# Notebook: nanobody mutations against an acylphosphatase-like domain

The target is the acylphosphatase-like domain-containing protein from Parabasalia.

Target sequence: MSATAYFTFHGHVQYAMFRQTIMRGAIKRGIEAGATNCTDDKNKVIATFRGDRAKIDDLVKTIGSGEVLNSWKAQVTSYEENKEGKAIEEHEVTNQNVDTIKWPGEVEIYIC

Starting binder, a nanobody numbered sequentially: EVQLVESGGGLVQAGGSLRLSCVASGITSLPEFLAWYRQPPGNERDWVATILGDEPRYADSVKGRFTVSRDNAKNTLYLQMNSLEPEDTATYYCWDYEEDIWGQGTLVTVSS

Predicted starting complex, target first:
């Protein structure tokens, strides 16, 4: 029933409101999420999801569709599932803090 | 350590113009991701504009009237404010998103 899954997303995913976009998609689906910008690669974000596997797969497929995801033009060019990753609470952005983080602007999210 | 100092605020009549500056010190180059926020009297800080490298974004309320730009040689971020209105009255802050560093602000008062 409940699964934990780890992903790496590549593309225009840093400085594009991507982590907030992931959190809004996860909240809508009732799954927990965390996401962190990789400091070694500005085109790389790691994420952890926890919840119903089918809902996780739906969100990831949507995020990874190749479509522009938001008004800041976040866009995934490739992604992979990892065998391990950070616990959700260790991520920079989570369901719990997304509304309290000082974001550098407003965003329209297309994948709600 | 990065320090940000805003200047250029003052009293201006409606319809007038001001140019704000934000000088960054303690660094060899201006941070990549910079923003302007404003805090109207008795209110919370509102996003005004963001520049990532040389690519600007604006809040709808200022689009077409305000222009953000950067001068890397002077380590300075600018906000050119035209067609000012009384509702633009606020303390204006610059923000280094990556380091979460704010300046002390510069007050702009627009009289009717």
């Amino acid at each position: 029933m409940s699964a934990t899954a780890y992903f790496t997303f590549h593309g225009h995913v840093q400085y594009a409101m991507f982590r907030q976009t992931i959190m809004r998609g996860a909240i809508k689906r009732g799954i927990e999420a965390g996401a962190t910008n990789c400091t070694d690669d500005k085109n790389k974000v790691i994420a952890t999801f926890r919840g119903d596997r089918a809902k996780i797969d739906d969100l990831v497929k949507t995020i990874g569709s190749g479509e522009v995801l938001n008004s800041w033009k976040a866009q995934v060019t490739s992604y992979e599932e990892n065998k391990e990753g950070k616990a959700i609470e260790e991520h920079e952005v989570t369901n719990q803090n997304v509304d309290t983080i000082k974001w550098p602007g407003e965003v329209e999210i297309y994948i709600c | 350590e990065v320090q940000l100092v805003e200047s250029g605020g003052g009293l201006v009549q409606a319809g007038g113009s001001l140019r704000l500056s934000c000088v960054a010190s303690g660094i060899t180059s201006l941070p990549e991701f910079l923003a302007w926020y404003r805090q109207p009297p008795g209110n919370e800080r509102d996003w005004v504009a963001t520049i990532l490298g040389d690519e600007p974004r604006y809040a709808d309320s200022v689009k077409g009237r305000f222009t953000v730009s950067r001068d890397n040689a002077k380590n300075t971020l600018y906000l050119q404010m035209n067609s000012l209105e009384p509702e633009d009255t606020a303390t204006y802050y610059c923000w280094d998103y990556e380091e979460d560093i704010w300046g002390q602000g510069t007050l702009v008062t627009v009289s009717s």

Every structure and every binding outcome below is a model's prediction, so experiments might show something different.

## Trial 1: Arg57 to Met

Arg57 sits in CDR2 of the binder, and in the starting design its long side chain lay against the target's Trp72. The mutation to Met removed the positive charge but kept a long, flexible chain. My guess was that Arg57 to Met leaves binding about unchanged. The modelled Met57 still lay against Trp72. A plausible reason is that the contact depends more on the chain's reach and greasy surface than on its charge, and Met supplies both. The starting design remained the running best, with Arg57 in place.

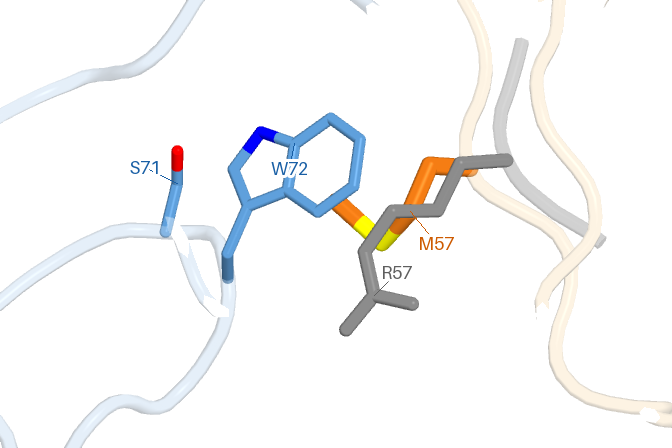
Arg57 to Met in the binder, with target residues Ser71 and Trp72; the old side chain is gray, the new one orange and the target's residues blue. These views use one predicted model apiece and draw its polar contacts as dashes; the text counts only contacts that most of the models share.

## Trial 2: Thr50 to Tyr and Arg57 to Tyr

Two CDR2 positions changed together. Thr50 touched the target's Trp72 and made a hydrogen bond to the backbone of Pro104, while Arg57 rested on Trp72. Both became Tyr, which is larger and aromatic. The likely effect of the pair was that binding gets weaker. The model did not settle on a reliable placement for this variant, so its contacts cannot be read. One possible reason is bulk: Tyr is much larger than Thr, and position 50 lies close to the target. The trial cannot say which mutation did the harm. Neither was kept.

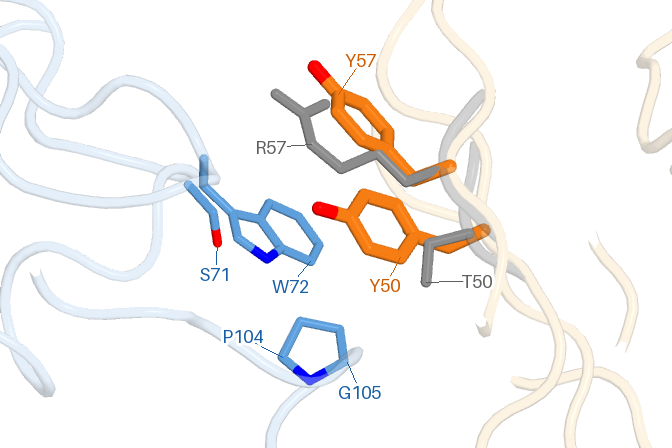
Thr50 to Tyr and Arg57 to Tyr, with the variant laid onto the earlier design's pose and target residues Ser71, Trp72, Pro104 and Gly105 drawn.

## Trial 3: Tyr97 to Arg

Tyr97, in CDR3, did two jobs in the running best: it formed a hydrogen bond with the target's Arg19 and lay against Pro104. The mutation to Arg exchanged a neutral aromatic ring for a long, positively charged chain. The Tyr97 to Arg variant looked like a worse binder than the running best in the prediction. No dependable pose emerged, so the new contacts are unknown. The likely problem is charge, since Arg97 would bring a second positive group towards the target's own Arg19. Tyr97 stayed.

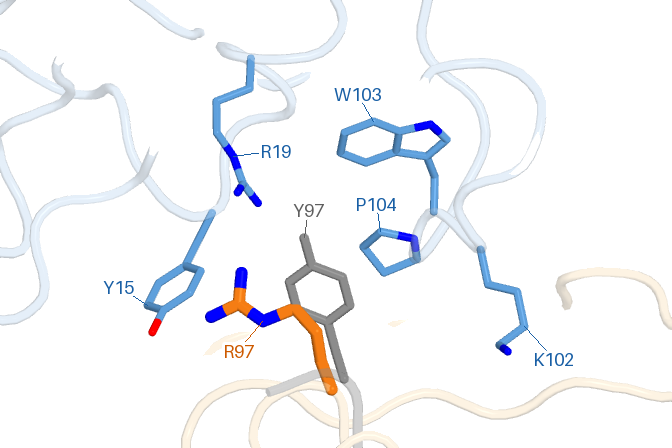
Tyr97 to Arg, with the variant laid onto the earlier design's pose and target residues Tyr15, Arg19, Lys102, Trp103 and Pro104 drawn.

## Trial 4: Thr50 to Pro

Thr50 came up again, this time alone. Its hydroxyl bonded to the backbone of the target's Pro104, and the rest of the side chain touched Trp72. Pro is similar in size but has no hydroxyl, and its ring restricts the binder's own backbone. Checked Thr50 to Pro in silico; it looked like a binder downgrade. The model gave no trustworthy placement. The simplest inference is that the side-chain hydrogen bond to Pro104 was missed, because Pro has no group that could replace it. Thr50 was retained.

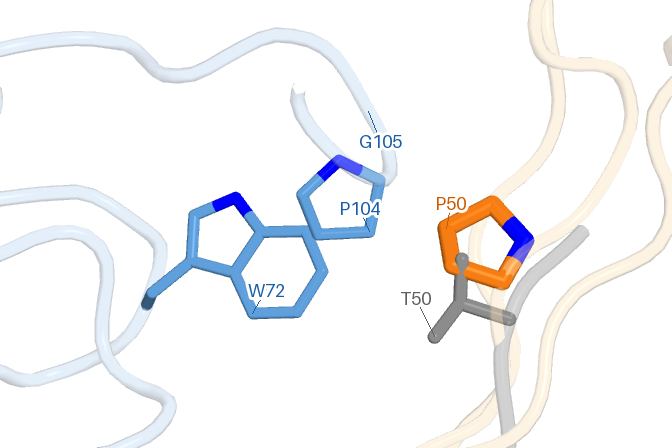
Thr50 to Pro, with target residues Trp72, Pro104 and Gly105.

## Trial 5: Tyr97 to Asp

At the same CDR3 position, Tyr97 was next replaced by Asp, which is short and negatively charged. The old residue still bonded to the target's Arg19 and lay against Pro104. On charge alone, Asp might be expected to suit Arg19. Introducing Tyr97 to Asp was nonetheless predicted to lower binding to the target. Again the pose was too uncertain to show what Asp97 touched. A likely reason is the loss of the aromatic ring, which leaves little to cover Pro104. An opposite charge was apparently not enough to compensate. The running best did not change.

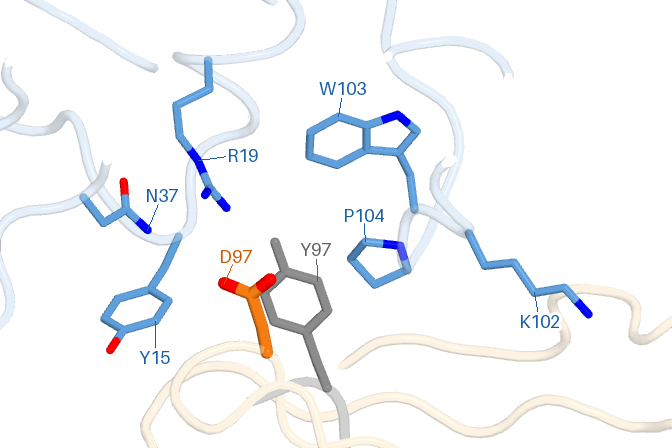
Tyr97 to Asp, with target residues Tyr15, Arg19, Asn37, Lys102, Trp103 and Pro104.

## Trial 6: Trp95 to Ile

Trp95, also in CDR3, spread its wide ring system over three neighbouring target residues: Lys102, Trp103 and Pro104. Ile is greasy too, but much smaller and not aromatic. The complex formed by the target and the binder bearing Trp95 to Ile was likely looser than with the running best. No reliable pose came out of the modelling. The inference is one of size: Ile probably cannot cover the surface that Trp covered, even though both are hydrophobic. Trp95 was kept.

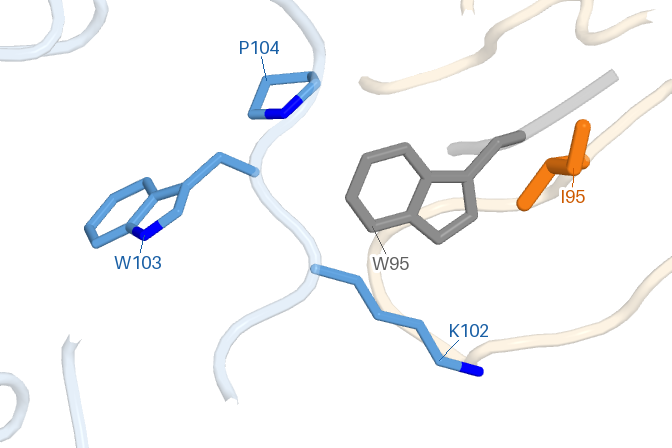
Trp95 to Ile, with target residues Lys102, Trp103 and Pro104.

## Trial 7: Leu52 to Ile

Leu52, in CDR2, rested on the target's Tyr15. Ile has the same number of carbons with the branch moved closer to the backbone, so this was a subtle change of shape. My guess was that Leu52 to Ile leaves binding much as it was. In the model, Ile52 touched Tyr15 and also reached Trp72. The extra contact brought no clear predicted gain, perhaps because the two side chains are so alike in size and greasiness. Leu52 remained in the running best.

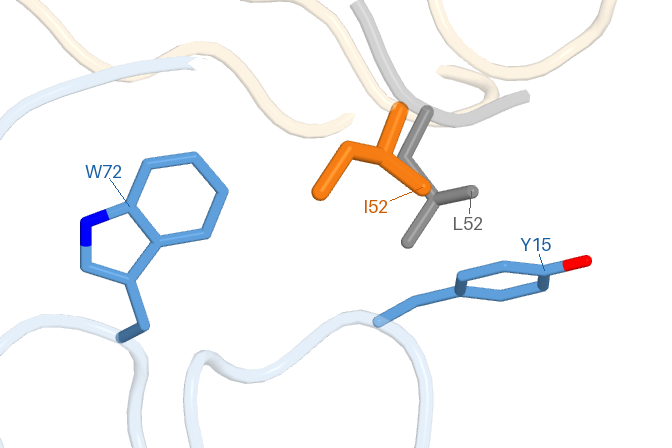
Leu52 to Ile, with target residues Tyr15 and Trp72.

## Trial 8: Ala35 to Val and Leu52 to Phe

Two mutations arrived together. Ala35, in CDR1, had no steady contact with the target, and Leu52 rested on Tyr15. Val adds a little greasy bulk at 35, while Phe puts an aromatic ring at 52. The likely effect of the pair was that binding gets stronger. Val35 now lay against the target's Pro104, and the binder's Tyr37 gained contact with Lys102. Against that, Phe52 held no steady contact here, and Thr50 no longer touched Trp72. The new Val35 contact may have helped, but the two mutations were never separated, so neither can claim the credit. Both were carried forward in a new running best.

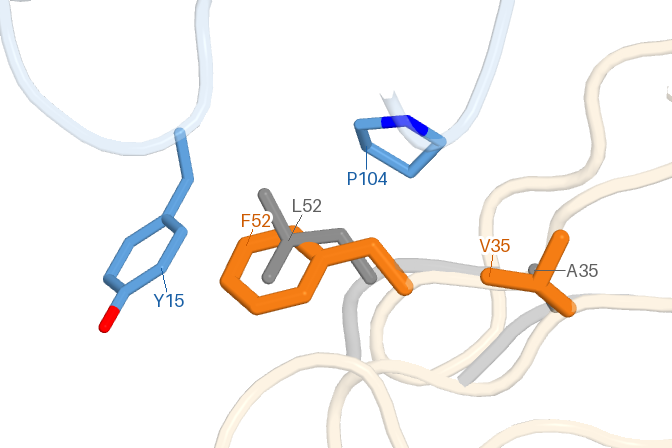
Ala35 to Val and Leu52 to Phe, with target residues Tyr15 and Pro104.

## Trial 9: Glu98 to Asp

Glu98, in CDR3, lay against the target's Tyr15 in the running best. Asp carries the same negative charge on a chain one carbon shorter. The Glu98 to Asp variant looked like neither a better nor a worse binder than the running best, as far as the prediction could tell. Asp98 kept its contact with Tyr15 and added a hydrogen bond to it, while the binder's Tyr37 lost its contact with Lys102. Keeping the acid group probably explains why so little changed. Glu98 stayed.

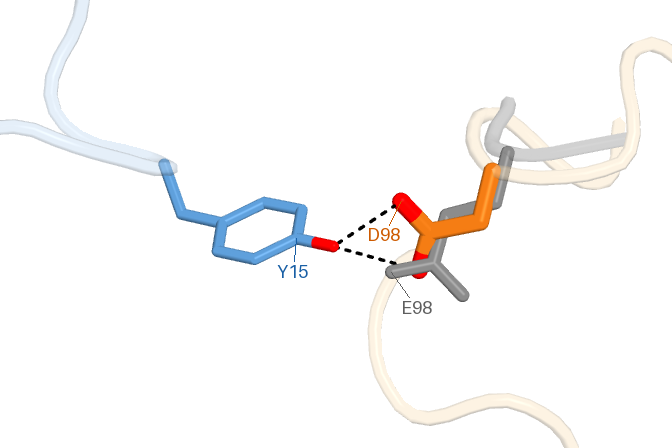
Glu98 to Asp, with target residue Tyr15.

## Trial 10: Thr50 to Ser

Thr50 still made its side-chain hydrogen bond to the backbone of the target's Pro104, though it no longer touched Trp72. Ser keeps the hydroxyl and drops one methyl group. Checked Thr50 to Ser in silico; it looked like a binder upgrade. Ser50 made the same hydrogen bond to Pro104. Since the listed contact was identical, the contacts do not explain the gain; a smaller side chain may simply fit more comfortably here. Ser50 joined Val35 and Phe52 in the new running best.

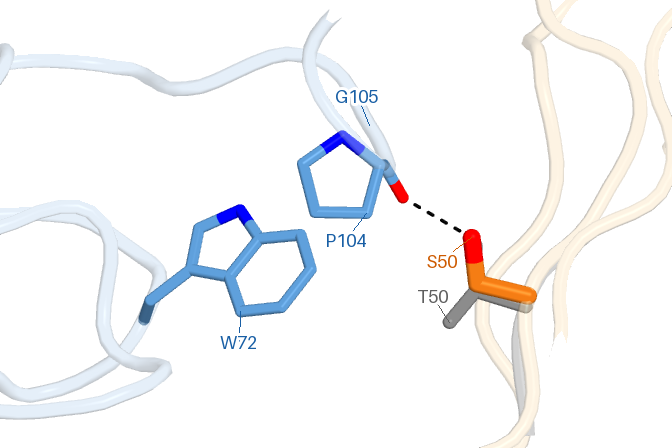
Thr50 to Ser, with target residues Trp72, Pro104 and Gly105.

## Trial 11: Arg57 to Phe

In the running best, Arg57 did more than it had at the start: it lay against the target's Trp72 and also made a hydrogen bond to the backbone of Ser71. Phe is aromatic and uncharged. Introducing Arg57 to Phe was predicted to lower binding to the target. Phe57 kept the contact with Trp72 but could not make the bond to Ser71. Elsewhere, the binder's Glu55 formed a salt bridge with Lys73 and Trp95 reached Pro104, while Arg45 let go of Lys102. The lost hydrogen bond is a reasonable suspect, and those gains evidently did not outweigh the losses. Arg57 was kept.

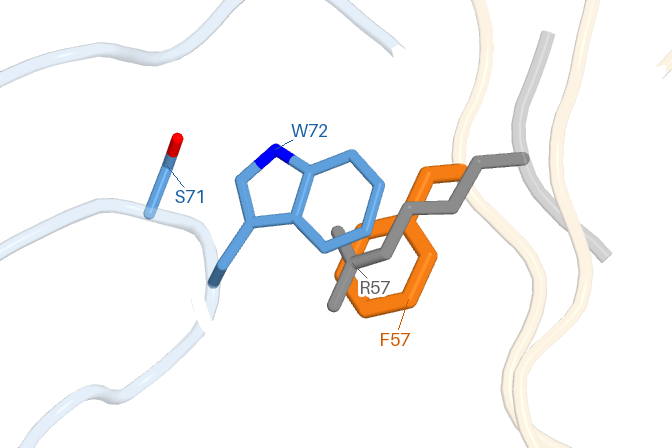
Arg57 to Phe, with target residues Ser71 and Trp72.

## Trial 12: Tyr97 to His

Tyr97 now touched both Tyr15 and Pro104 of the target and held its hydrogen bond with Arg19. His is a smaller ring that can also form hydrogen bonds, and it can carry a positive charge. The complex formed by the target and the binder bearing Tyr97 to His was likely much looser than with the running best. His97 still lay against Pro104, but the contact with Tyr15 and the bond to Arg19 were both gone. Trp95 picked up contact with Pro104, which was no remedy. The inference is that a ring alone does not suffice, and that Tyr's hydroxyl matters beside Arg19. Tyr97 stayed.

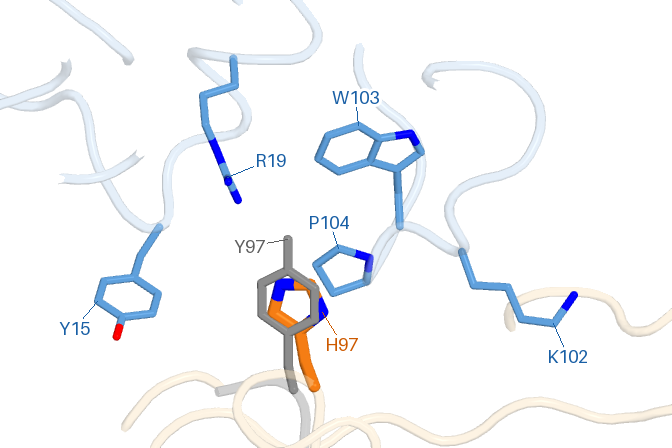
Tyr97 to His, with target residues Tyr15, Arg19, Lys102, Trp103 and Pro104.

## Trial 13: Trp95 to Lys

Trp95 covered the target's Lys102 and Trp103. Lys replaces that broad aromatic surface with a thin chain ending in a positive charge. My guess was that Trp95 to Lys weakens binding severely. Lys95 found no steady contact. The binder's Tyr37 moved its hydrogen bond from the backbone of Trp103 to that of Lys102, and Glu44 formed a salt bridge with Lys102, but Arg45 and the binder's own Trp102 both lost their hold on that lysine. Losing the aromatic surface and placing a positive charge near Lys102 both fit the result. Trp95 remained.

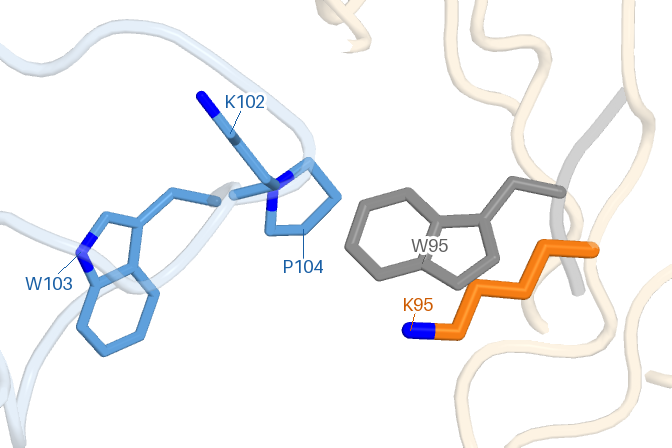
Trp95 to Lys, with target residues Lys102, Trp103 and Pro104.

## Trial 14: Phe52 to Met and Arg57 to Leu

Both mutations fell in CDR2. Phe52 now rested on the target's Tyr15, and Arg57 touched Trp72 while bonding to the backbone of Ser71. Met and Leu are greasy but neither aromatic nor charged. The likely effect of the pair was that binding gets far weaker. The pose was not dependable enough to read contacts from. Leu57 cannot make the side-chain bond to Ser71, and Met52 lacks a ring to set against Tyr15. Either loss might contribute, and the trial does not divide the blame. Phe52 and Arg57 were both retained.

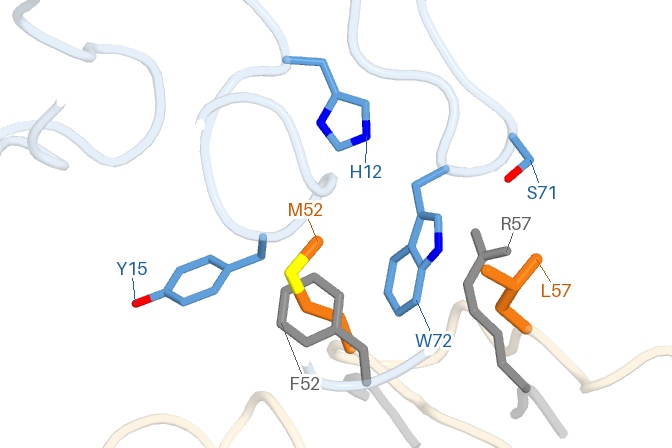
Arg57 to Leu and Phe52 to Met, with target residues His12, Tyr15, Ser71 and Trp72.

## Trial 15: Val35 to Leu

Val35 lay against the target's Pro104. Leu is just one carbon larger and equally greasy. The Val35 to Leu variant looked like a far worse binder than the running best in the prediction. No firm pose was found. Because polarity hardly changed, the likeliest explanation is space: the extra length may not fit where Val does. Val35 stayed.

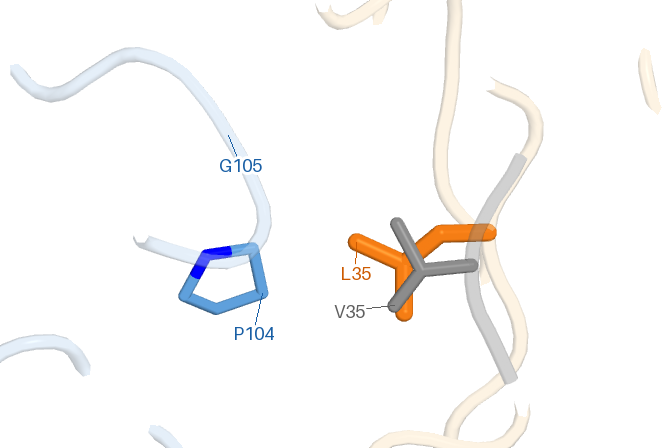
Val35 to Leu, with target residues Pro104 and Gly105.

## Trial 16: Phe33 to His

Phe33, in CDR1, touched three target residues: Tyr15, Trp72 and Pro104. His is a smaller, more polar ring. Checked Phe33 to His in silico; it looked like a binder upgrade. His33 kept only Tyr15, but Phe52 took up contact with both Trp72 and Pro104. The smaller ring may have left room for Phe52 to do so, though that is an inference from the contacts alone. His33 was carried forward, alongside Val35, Ser50 and Phe52.

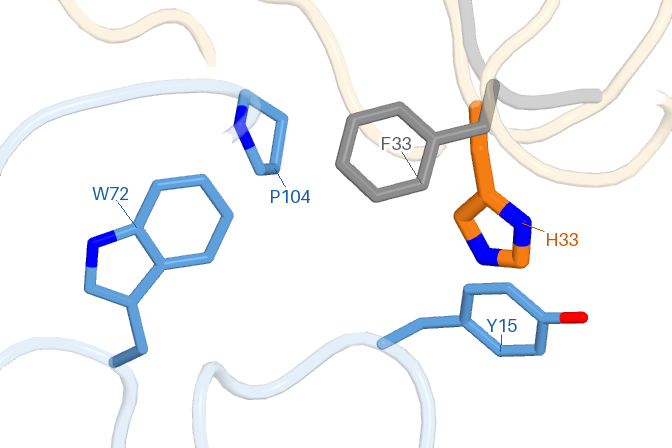
Phe33 to His, with target residues Tyr15, Trp72 and Pro104.

## Trial 17: Phe52 to Leu and Arg57 to Phe

Phe52 now spanned the target's Tyr15, Trp72 and Pro104, and Arg57 lay against Trp72. The paired mutations put Leu at 52 and moved the aromatic ring to 57. Introducing the pair was predicted to lower binding to the target drastically. The model offered no reliable pose. Leu52 is smaller than Phe and may not span the same three residues, but the share owed to each mutation is unknown. The running best was unchanged.

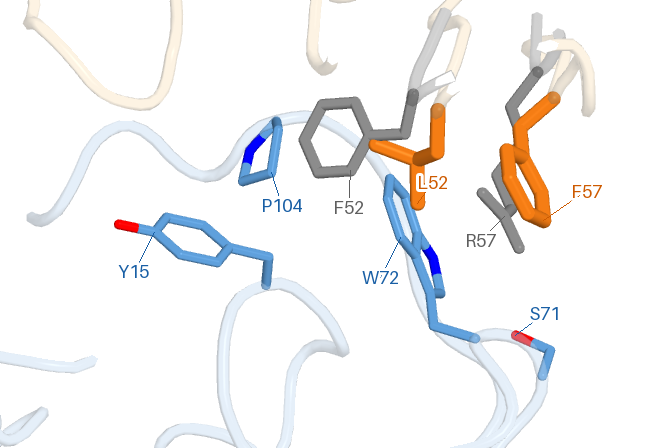
Phe52 to Leu and Arg57 to Phe, with target residues Tyr15, Ser71, Trp72 and Pro104.

## Trial 18: Ser50 to Asp and Tyr97 to Arg

Ser50 held its hydrogen bond to the backbone of the target's Pro104, while Tyr97 touched Tyr15 and Pro104 and bonded to Arg19. Asp adds a negative charge at 50, and Arg a positive one at 97. The complex formed by the target and the binder bearing both mutations was likely far looser than with the running best. No clear pose resulted. Arg97 beside the target's Arg19 is again a plausible clash of like charges; the part played by Asp50 cannot be separated. Ser50 and Tyr97 stayed.

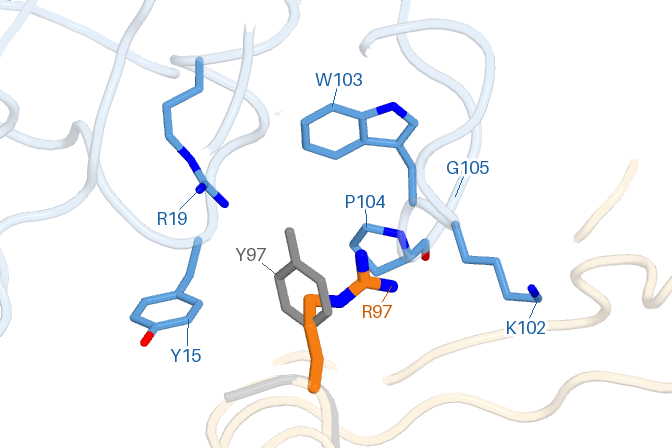
Tyr97 to Arg, with the variant laid onto the earlier design's pose and target residues Tyr15, Arg19, Lys102, Trp103, Pro104 and Gly105 drawn.

## Trial 19: Phe52 to Trp and Glu98 to Phe

Phe52 touched Tyr15, Trp72 and Pro104, while Glu98 lay against Tyr15 and formed a salt bridge with the target's Lys42. Trp is a larger aromatic, and Phe at 98 removes the negative charge. My guess was that this pair weakens binding badly. Trp52 kept all three contacts and Phe98 kept Tyr15, but the salt bridge disappeared and His33 lost its touch on Tyr15. The missing charge pair is a likely contributor, though the larger ring at 52 could also have played a part. Neither mutation was kept.

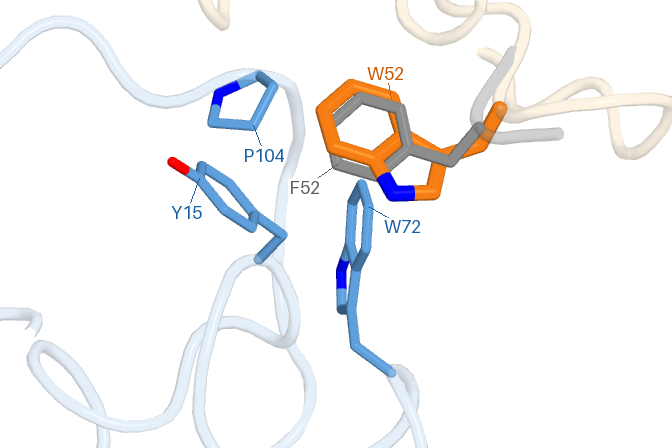
Phe52 to Trp, with target residues Tyr15, Trp72 and Pro104.

## The final design

The overall best was the design from the Phe33 to His trial, which carries His33, Val35, Ser50 and Phe52. It was predicted to bind far better than the starting design.

Final binder sequence: EVQLVESGGGLVQAGGSLRLSCVASGITSLPEHLVWYRQPPGNERDWVASIFGDEPRYADSVKGRFTVSRDNAKNTLYLQMNSLEPEDTATYYCWDYEEDIWGQGTLVTVSS

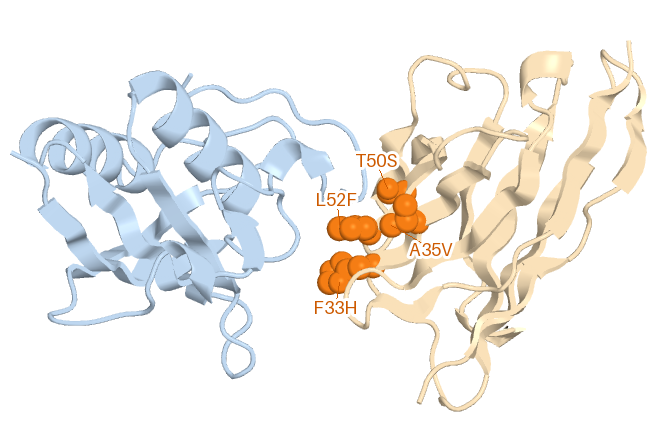
The whole final complex, with the target in pale blue, the binder in pale orange and the side chains that differ from the start shown as orange spheres.

## What this target wants from a binder

The predictions favor an aromatic surface over the target's Tyr15, Trp72 and the stretch from Lys102 to Pro104. Position 95 favors Trp; both a smaller greasy residue and a positive one were predicted to do worse. Position 97 favors Tyr, which combines a ring with a hydrogen bond to Arg19. Arg, Asp and His all fell short there, so neither charge nor a ring alone seems to replace it.

Position 50 favors a small side chain with a hydroxyl for the backbone of Pro104: Ser was predicted to beat Thr, and Pro did worse. Position 35 appears to suit Val, with Leu apparently too large, though Val's own benefit was never separated from that of Phe52. Phe at 52 is likewise supported only by combined trials. At 33, His was predicted to improve on Phe.

Position 57 favors a long, flexible chain against Trp72. Arg and Met looked equivalent in the starting design, while Phe did worse later. At 98, an acid seems the safer choice near Tyr15 and Lys42, since Asp matched Glu; the evidence against Phe comes only from a pair. What to avoid, on these predictions, is added positive charge near Arg19 or Lys102, and extra bulk at position 35. One loose end remains in the final model: the binder's Asp60 sits close to the target's Glu106, a pairing of like charges that no trial addressed.